# Reading a nanobody interface through its side chains

The target is a bacterial polymerase nucleotidyl transferase domain-containing protein, or possibly one domain of it.

Target sequence: MDPLIEAHRQEILRLARKRGAERIRVFGSMAADRATETSDIDFLVEMQKGKSAFALGGLLKDLEDVLGRPVDMTTPNALHPAIRDKILREAVEL

Starting nanobody, numbered sequentially along the chain: EVQLVESGGGLVQPGGSLRLSCAASGFTFSSYYMSWVRQAPGKGLEWIGRIDPGGTTDYNPSLKSLVTISRDNSKNTLYLQMNSLRAEDTATYYCATSLFPLRHPLFAHYWGQGTTVTVSS

The predicted pose of the binder on its target:
């Protein structure tokens, strides 16, 4: 896990909970410790039942503000089936 | 409910052209980022391109000369024009959409079911 993520772990979890996320994981370069200063941060999020896409967009903005880096955010069900298993295996729980 | 339905696929001769359509419903089409992605048999996903709400396009460099993405907001329809088709363009073609810009080209929030294009003699 990249040190940037570890340094902000508790704030990431707090913001996720605030926006109604039940689970938040990191994948990609940040999870594999291959990130550079220009790497995007990839989050995989599971929202509470009934939460809208607006809650997801709000969390994305919150995390970009806190981390100072571009953030991609998606859910397991939104992943195309052709890439879902790879990303789920790669993802690391916060 | 967001729905994306691709159409226009089928059998086409090498060197031919084809226009695919993606009919959208259940959201304000003019406000969404739209993408085309394809998957050849036995291969991974390949990003084709994206068009933003204002009509600005961004393409996979390897496909840029062969494809054109457009949208008609009055018809809630996304288009993919493909020219000079080859056997390697045989694939299932998906449209996809996002509420906000995603930086990874293969991510989207909603996907269509796909339409199959077969390029064969």
């Amino acid at each position: 896990m990249d040190p940037l993520i570890e340094a902000h772990r508790q704030e990431i979890l707090r913001l996720a909970r605030k926006r109604g996320a039940e689970r938040i994981r990191v994948f990609g370069s940040m999870a594999a410790d291959r990130a550079t200063e220009t790497s995007d941060i990839d989050f995989l999020v599971e929202m509470q039942k009934g939460k809208s896409a607006f809650a997801l967009g709000g969390l994305l903005k919150d995390l970009e503000d806190v981390l100072g880096r571009p953030v991609d955010m998606t859910t397991p069900n939104a992943l195309h089936p052709a890439i879902r298993d790879k990303i789920l295996r790669e993802a690391v729980e916060l | 409910e967001v729905q994306l339905v691709e159409s226009g696929g089928g059998l086409v001769q090498p060197g031919g052209s084809l226009r695919l359509s993606c009919a959208a419903s259940g959201f304000t089409f003019s406000s969404y980022y739209m993408s085309w992605v394809r998957q050849a048999p036995g291969k991974g996903l390949e990003w084709i391109g994206r068009i933003d709400p204002g009509g600005t396009t961004d393409y996979n460099p390897s496909l840029k000369s062969l494809v054109t993405i457009s949208r008609d907001n009055s018809k809630n329809t996304l288009y993919l024009q493909m020219n000079s088709l080859r056997a390697e363009d045989t694939a299932t073609y998906y449209c996809a959409t996002s509420l906000f810009p995603l930086r990874h080209p293969l991510f989207a929030h909603y996907w269509g079911q796909g339409t199959t294009v077969t390029v064969s003699s």

Every structure and every verdict on binding here comes from prediction, and none has been measured.

## 1. L99V + H104N

In the binder's CDR3 loop, L99 rests against target A53, while H104 hydrogen-bonds through its backbone to target D72. What happens when L99V + H104N makes both side chains smaller?

The pair scores above the start and becomes the running best. V99 touches target F54 as well as A53, and N104 keeps the backbone bond, which needs no particular side chain. The added packing may help, but either replacement could be responsible.

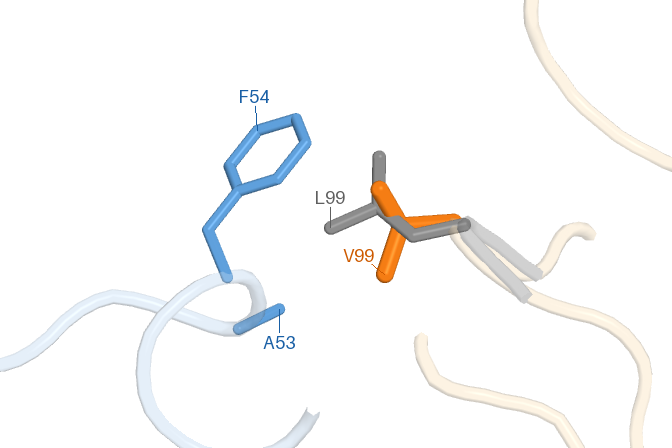
L99V beside target A53 and F54, with the old side chain gray, the new one orange and target residues blue. Each close-up shows one of several predicted models, with close polar atoms joined by dashes; a bond that most other predictions lack is treated as absent in the text.

## 2. F100E + R103Y

Binder F100 lies on target L56, G57 and L60. Binder R103 touches target D40, P70 and D72, forming a salt bridge to D40 and a backbone hydrogen bond to D72. How does F100E + R103Y fare?

It scores below the running best, and the binder cannot be placed reliably. Putting a charge on a nonpolar patch and removing a salt bridge are both plausible costs.

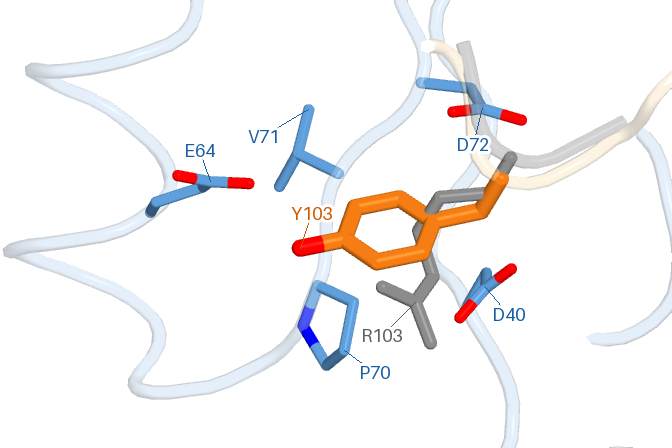
R103Y with target D40, E64, P70, V71 and D72.

## 3. A108T

Binder A108 only grazes target T74 and A78. What comes of A108T, which adds a hydroxyl and a methyl group?

The replacement is predicted to be severely damaging, and no dependable pose emerges. The sparse contacts do not explain this, though a branched side chain might crowd the loop or alter its shape.

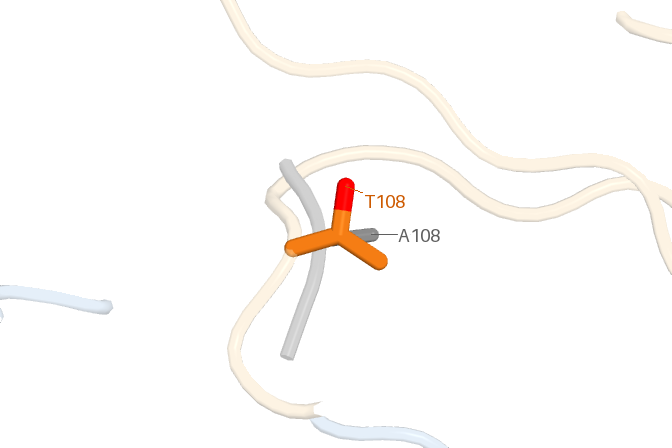
A108T, with no target residue near enough to be drawn.

## 4. H109G

Next door, binder H109 makes light contact with target M73, T74 and A78. Does it matter if H109G removes the side chain?

It matters greatly: the variant scores far below the running best, with its placement uncertain. Glycine both deletes the ring and frees the backbone, so it may leave CDR3 less able to hold its shape.

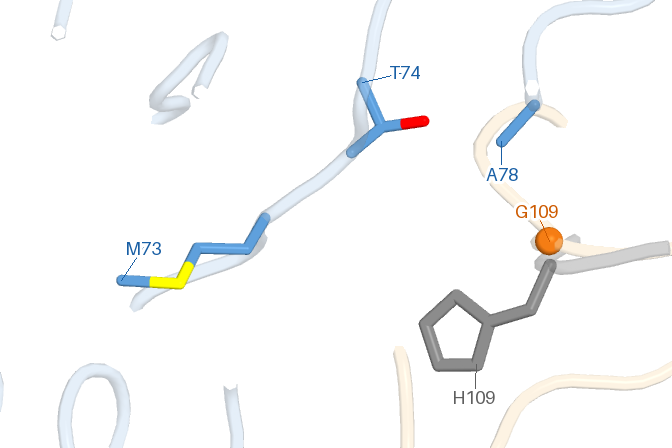
H109G near target M73, T74 and A78.

## 5. F100W + R103W

Binder F100 covers target L56, G57 and L60, and binder R103 pairs with target D40 while touching P70 and D72. What if F100W + R103W puts tryptophan at both sites?

The pair is predicted to be tolerated, scoring about level, and is not carried forward. W100 keeps its patch and reaches target M73. W103 retains the packing and backbone bond but has no salt bridge. Elsewhere, binder L102 meets target D72, and binder F107 exchanges target L79 for D42 and T74. The salt bridge may be dispensable, or the new packing may offset its loss.

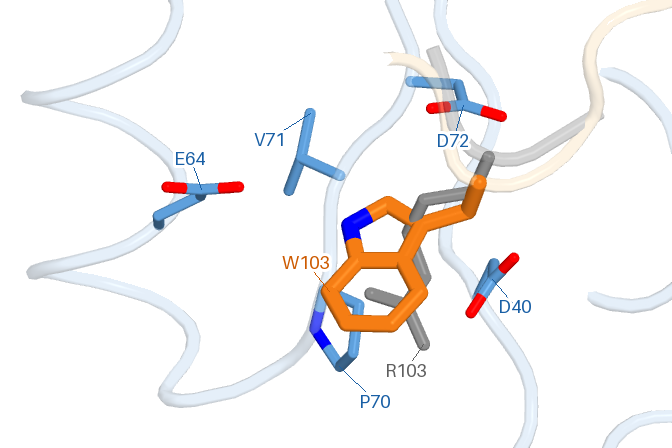
R103W with target D40, E64, P70, V71 and D72.

## 6. F100W + H109V

F100W + H109V again enlarges the ring over target L56, G57 and L60, and puts valine where histidine brushes target M73, T74 and A78. Where does this combination land?

It scores far below the running best and yields no trustworthy pose. Since W100 is tolerated in round 5, suspicion falls on V109, although this round does not isolate it.

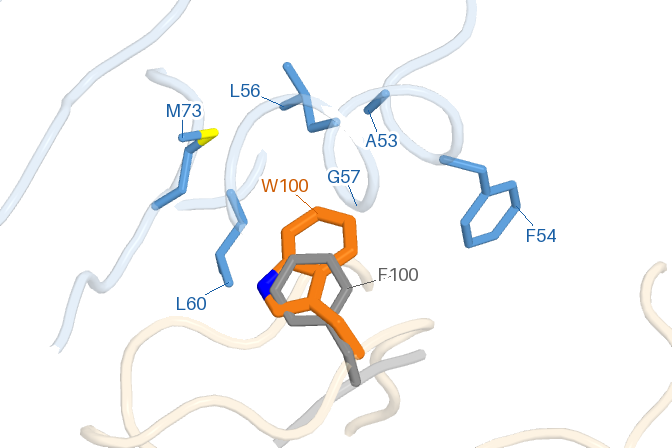
F100W among target A53, F54, L56, G57, L60 and M73.

## 7. F107K

Binder F107 sits against target F27, L79, I83 and I87. How does this cluster receive F107K, a flexible chain ending in a positive charge?

Lysine is predicted to be highly damaging, leaving the arrangement of the complex unresolved. Those target side chains are all hydrophobic, so the likely problem is a charge that would shed water without gaining a partner.

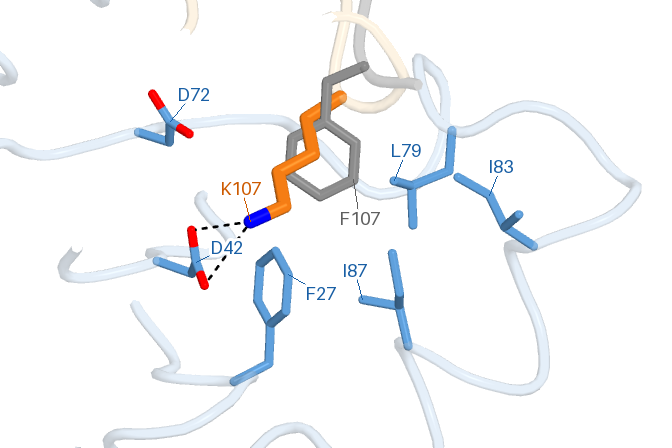
F107K among target F27, D42, D72, L79, I83 and I87.

## 8. P53T + N104D

Binder P53, in CDR2, has no consistent contact with the target, and binder N104 bonds through its backbone to target D72. What should we expect of P53T + N104D?

This design scores above the running best and takes its place. T53 still makes no lasting contact, and D104 only skims target D72. However, binder F100 gains target M73, binder L102 meets target D72, and binder H109 hydrogen-bonds to the backbone of target M73. The loop may be settling differently, though neither replacement can be credited alone.

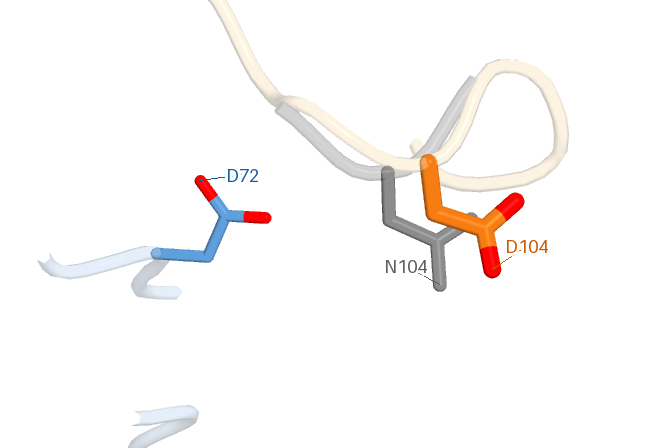
N104D beside target D72.

## 9. F100Y + L102S

Binder F100 now touches target L56, G57, L60 and M73, while binder L102 leans on target D72. What does F100Y + L102S do by bringing a hydroxyl to each position?

The result scores far below the running best, with no reliable pose to inspect. Tyrosine's hydroxyl may suit the nonpolar patch poorly, serine may lose leucine's packing, or both may apply.

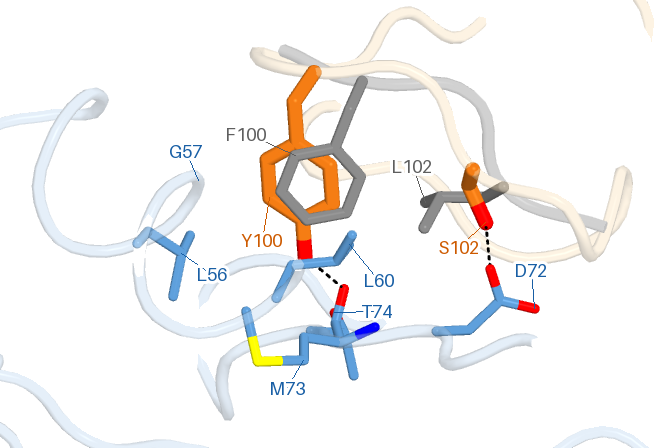
F100Y + L102S with target L56, G57, L60, D72, M73 and T74.

## 10. L106Y

Binder L106 just reaches target I83. Does the larger aromatic side chain of L106Y change anything?

It is predicted to be damaging, so leucine stays. Y106 makes only the same glancing contact, and binder R103 stops packing against target D72. The extra bulk apparently buys no new interface and may shift the loop.

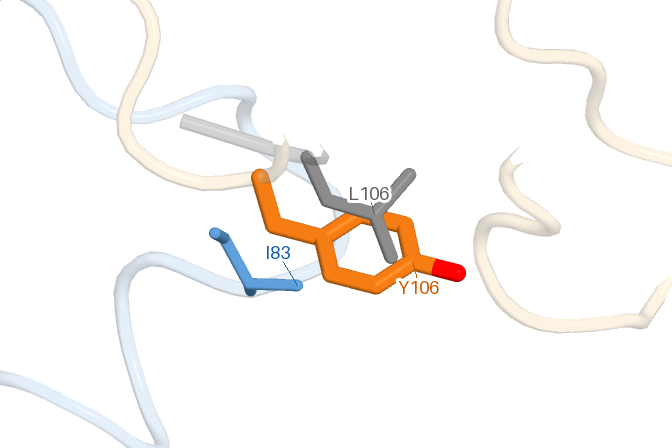
L106Y beside target I83.

## 11. H109V

In the running best, binder H109 lies against target A53 and T74 and hydrogen-bonds to the backbone of target M73. How does H109V behave on its own?

Valine scores far below histidine, and the binder's position becomes uncertain. Its side chain can neither hydrogen-bond nor reach as far. Together with the glycine result, this suggests that the site depends on histidine's shape and polar ring.

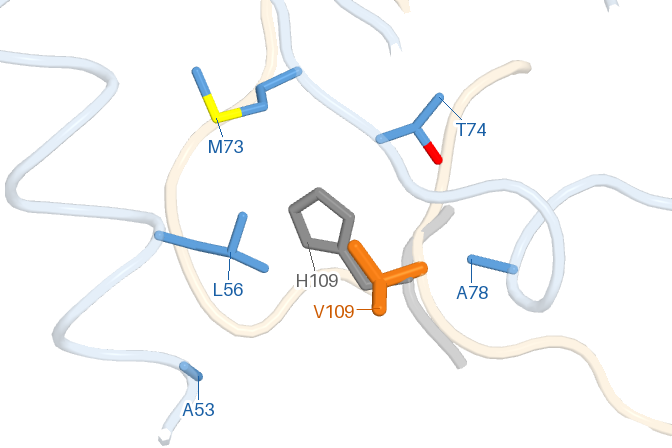
H109V among target A53, L56, M73, T74 and A78.

## 12. F27L + F100N

The binder's own F27, in CDR1, has no persistent target contact, whereas its F100 covers target L56, G57, L60 and M73. What follows when F27L + F100N replaces both rings?

The pair is predicted to be strongly damaging and gives no dependable complex. Small, polar asparagine is probably a poor cover for that patch, although an effect of L27 on the nanobody's structure cannot be excluded.

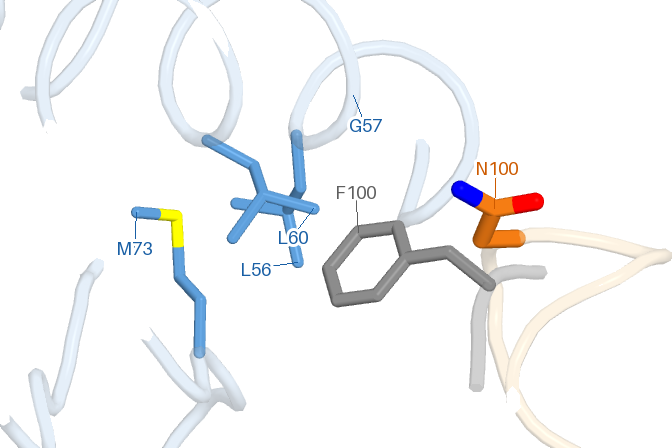
F100N, with the variant laid onto the earlier design's pose, near target L56, G57, L60 and M73.

## 13. F107L

Binder F107 currently touches target F27, L79 and I83. What is the effect of F107L, which stays hydrophobic but gives up the ring?

Leucine is predicted to be highly advantageous, and this becomes the running best. L107 keeps target F27, packs against D72 instead of L79 and I83, and forms a backbone hydrogen bond to target T74. Binder R103 loses its packing against target D72. A smaller hydrophobic side chain plausibly lets the main chain approach closely enough to make the new bond.

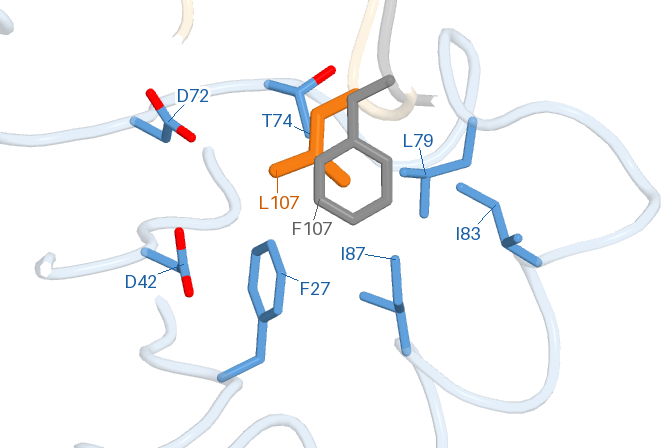
F107L among target F27, D42, D72, T74, L79, I83 and I87.

## 14. V99L

Binder V99 contacts target A53 and F54. What happens when V99L restores the starting residue?

The two score about level, and valine is retained. L99 touches only A53, while binder Y32 loses target F54 and binder Y110 loses target A53. These contacts seem to count for little here, hinting that round 1 may owe more to H104N, although the surrounding design has since changed.

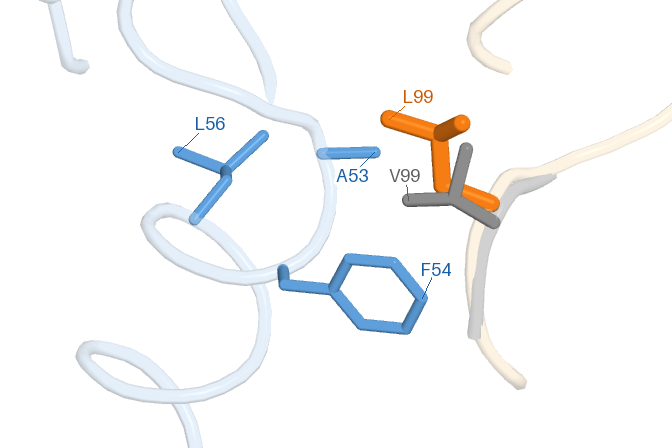
V99L beside target A53, F54 and L56.

## 15. L102K

Binder L102 rests on target D72. How does L102K fare, placing a positive charge near that acid?

It scores below the running best. K102 forms no salt bridge, nor any steady target contact. Binder R103 also leaves target D40 and P70, instead pairing with E64, bonding to the V71 backbone and packing against D72. Leucine's packing may help position this stretch of the loop in a way lysine does not.

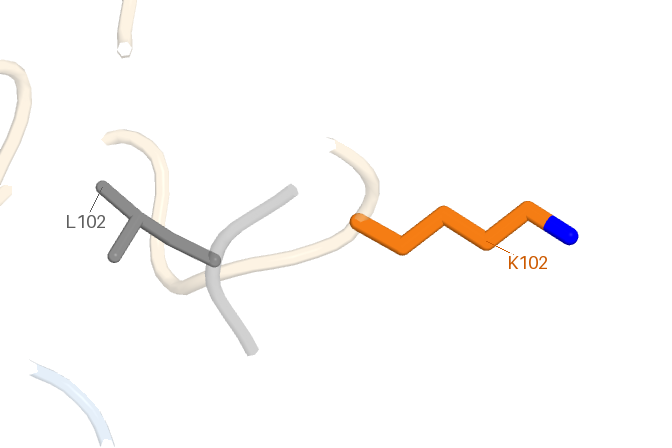
L102K, with the old binder laid onto the new pose and no target residue near enough to be drawn.

## 16. F100Y + L102D

Binder F100 lies over target L56, G57, L60 and M73, with binder L102 on target D72. What about F100Y + L102D, pairing tyrosine with an acid?

This combination is predicted to be severely damaging. Y100 gains a hydrogen bond to the backbone of target G57 but loses M73, and D102 has no stable contact. Binder R103 trades target D40 and P70 for a salt bridge to E64, while binder D104 sits close to the like-charged target D72. Repulsion and lost packing probably outweigh the new bond.

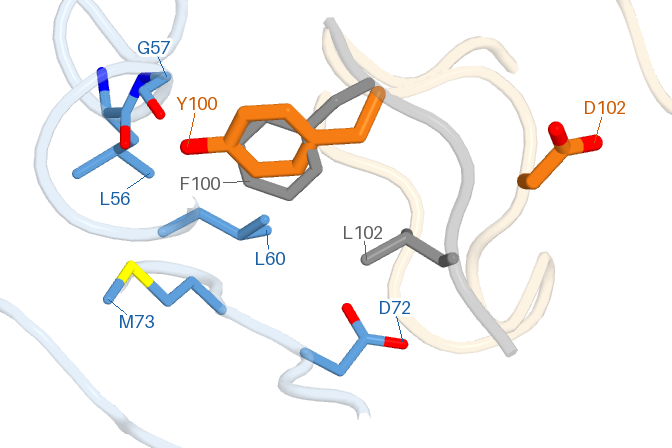
F100Y + L102D with target L56, G57, L60, D72 and M73.

## 17. A108S + Y110F

Binder A108 brushes target T74 and A78, and binder Y110 lies on target A53 and F54. What if A108S + Y110F adds a hydroxyl at one site and removes it at the other?

The pair is predicted to be tolerated, with no clear gain, so the running best stands. S108 makes the same faint contacts, and F110 keeps F54 while losing A53. Serine seems small enough to fit, and tyrosine's hydroxyl appears unnecessary.

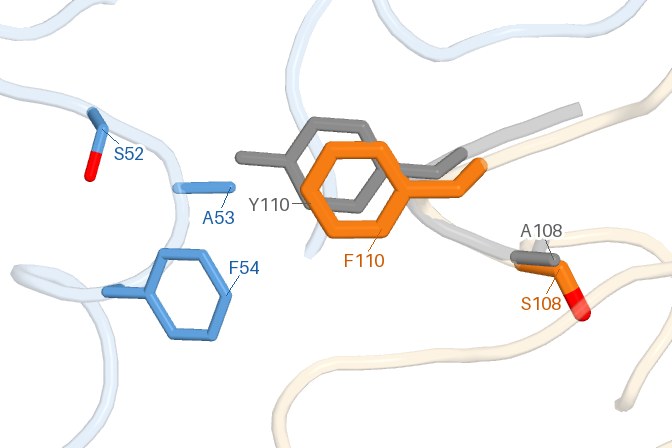
A108S + Y110F, with target S52, A53 and F54.

## 18. L106I + A108L

Binder L106 lightly touches target I83, as binder A108 does target T74 and A78. How does L106I + A108L turn out, reshaping one side chain and enlarging the other?

It scores far below the running best, and no pose can be trusted. L108 is the likelier cause, since threonine there is also damaging while serine is tolerated, but I106 may contribute.

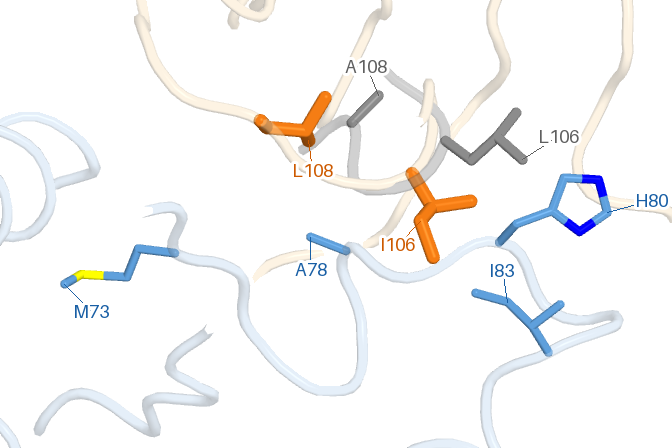
L106I + A108L near target M73, A78, H80 and I83.

## 19. Y110W

Binder Y110 lies against target A53 and F54. Does the broader ring of Y110W make a difference?

The variant scores about even with the running best and is not adopted. W110 keeps the same partners, while binder Y32 loses target F54. This site seems to accept aromatic rings of several sizes.

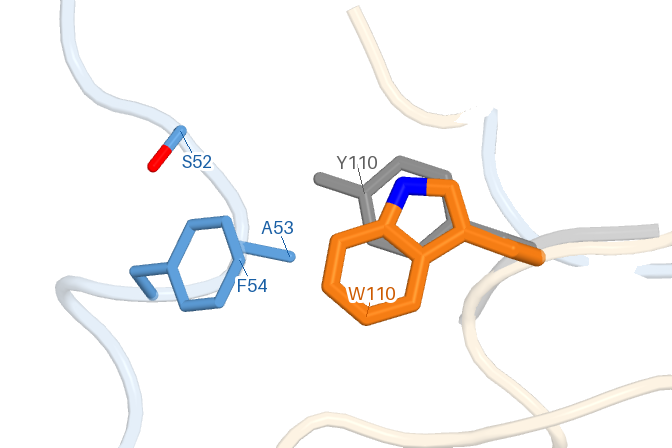
Y110W beside target S52, A53 and F54.

## What this target wants from a binder

The best design overall carries P53T + L99V + H104D + F107L relative to the start. It scores far above the start, and its interface is predicted with confidence.

Its sequence: EVQLVESGGGLVQPGGSLRLSCAASGFTFSSYYMSWVRQAPGKGLEWIGRIDTGGTTDYNPSLKSLVTISRDNSKNTLYLQMNSLRAEDTATYYCATSVFPLRDPLLAHYWGQGTTVTVSS

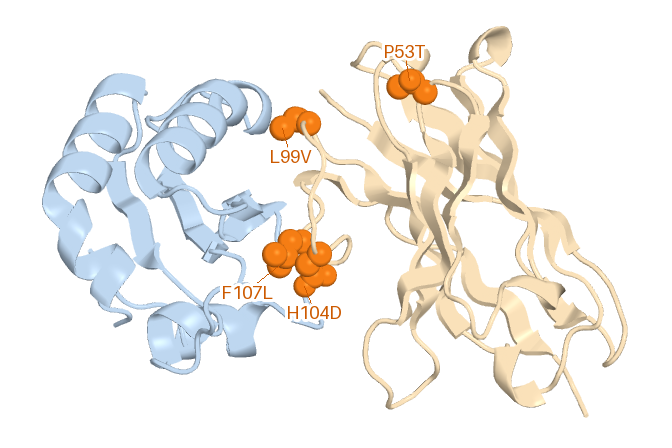
The whole final complex, with the target pale blue, the binder pale orange and side chains that differ from the start as orange spheres.

CDR3 carries most of the modelled interface. Around it, binder L45, Y94 and W111 gather on target H80, with W111 also bonding to the backbone of target A78, while binder V2 and Y32 touch target F54. These supporting positions are untested.

The predictions favor hydrophobic side chains on the target's nonpolar patches. At binder position 107, against target F27, leucine is much preferred to phenylalanine, possibly because it permits a backbone bond to target T74. At position 100, over target L56, G57, L60 and M73, phenylalanine serves well and tryptophan can be tolerated.

They also favor histidine at binder position 109, bonding to the backbone of target M73, a small residue such as alanine or serine at 108, and leucine at 102 and 106. Binder R103 and D104 hold target D72 through their backbones, with arginine also pairing with target D40. There is more freedom beside target A53 and F54, where binder position 99 accepts valine or leucine and 110 accepts different aromatics.

The predictions disfavor lysine at binder positions 102 and 107, tyrosine at 106, branched side chains at 108, and glycine or valine at 109. Glutamate, asparagine and tyrosine at 100, and serine and aspartate at 102, also look risky, although each appears only alongside another replacement.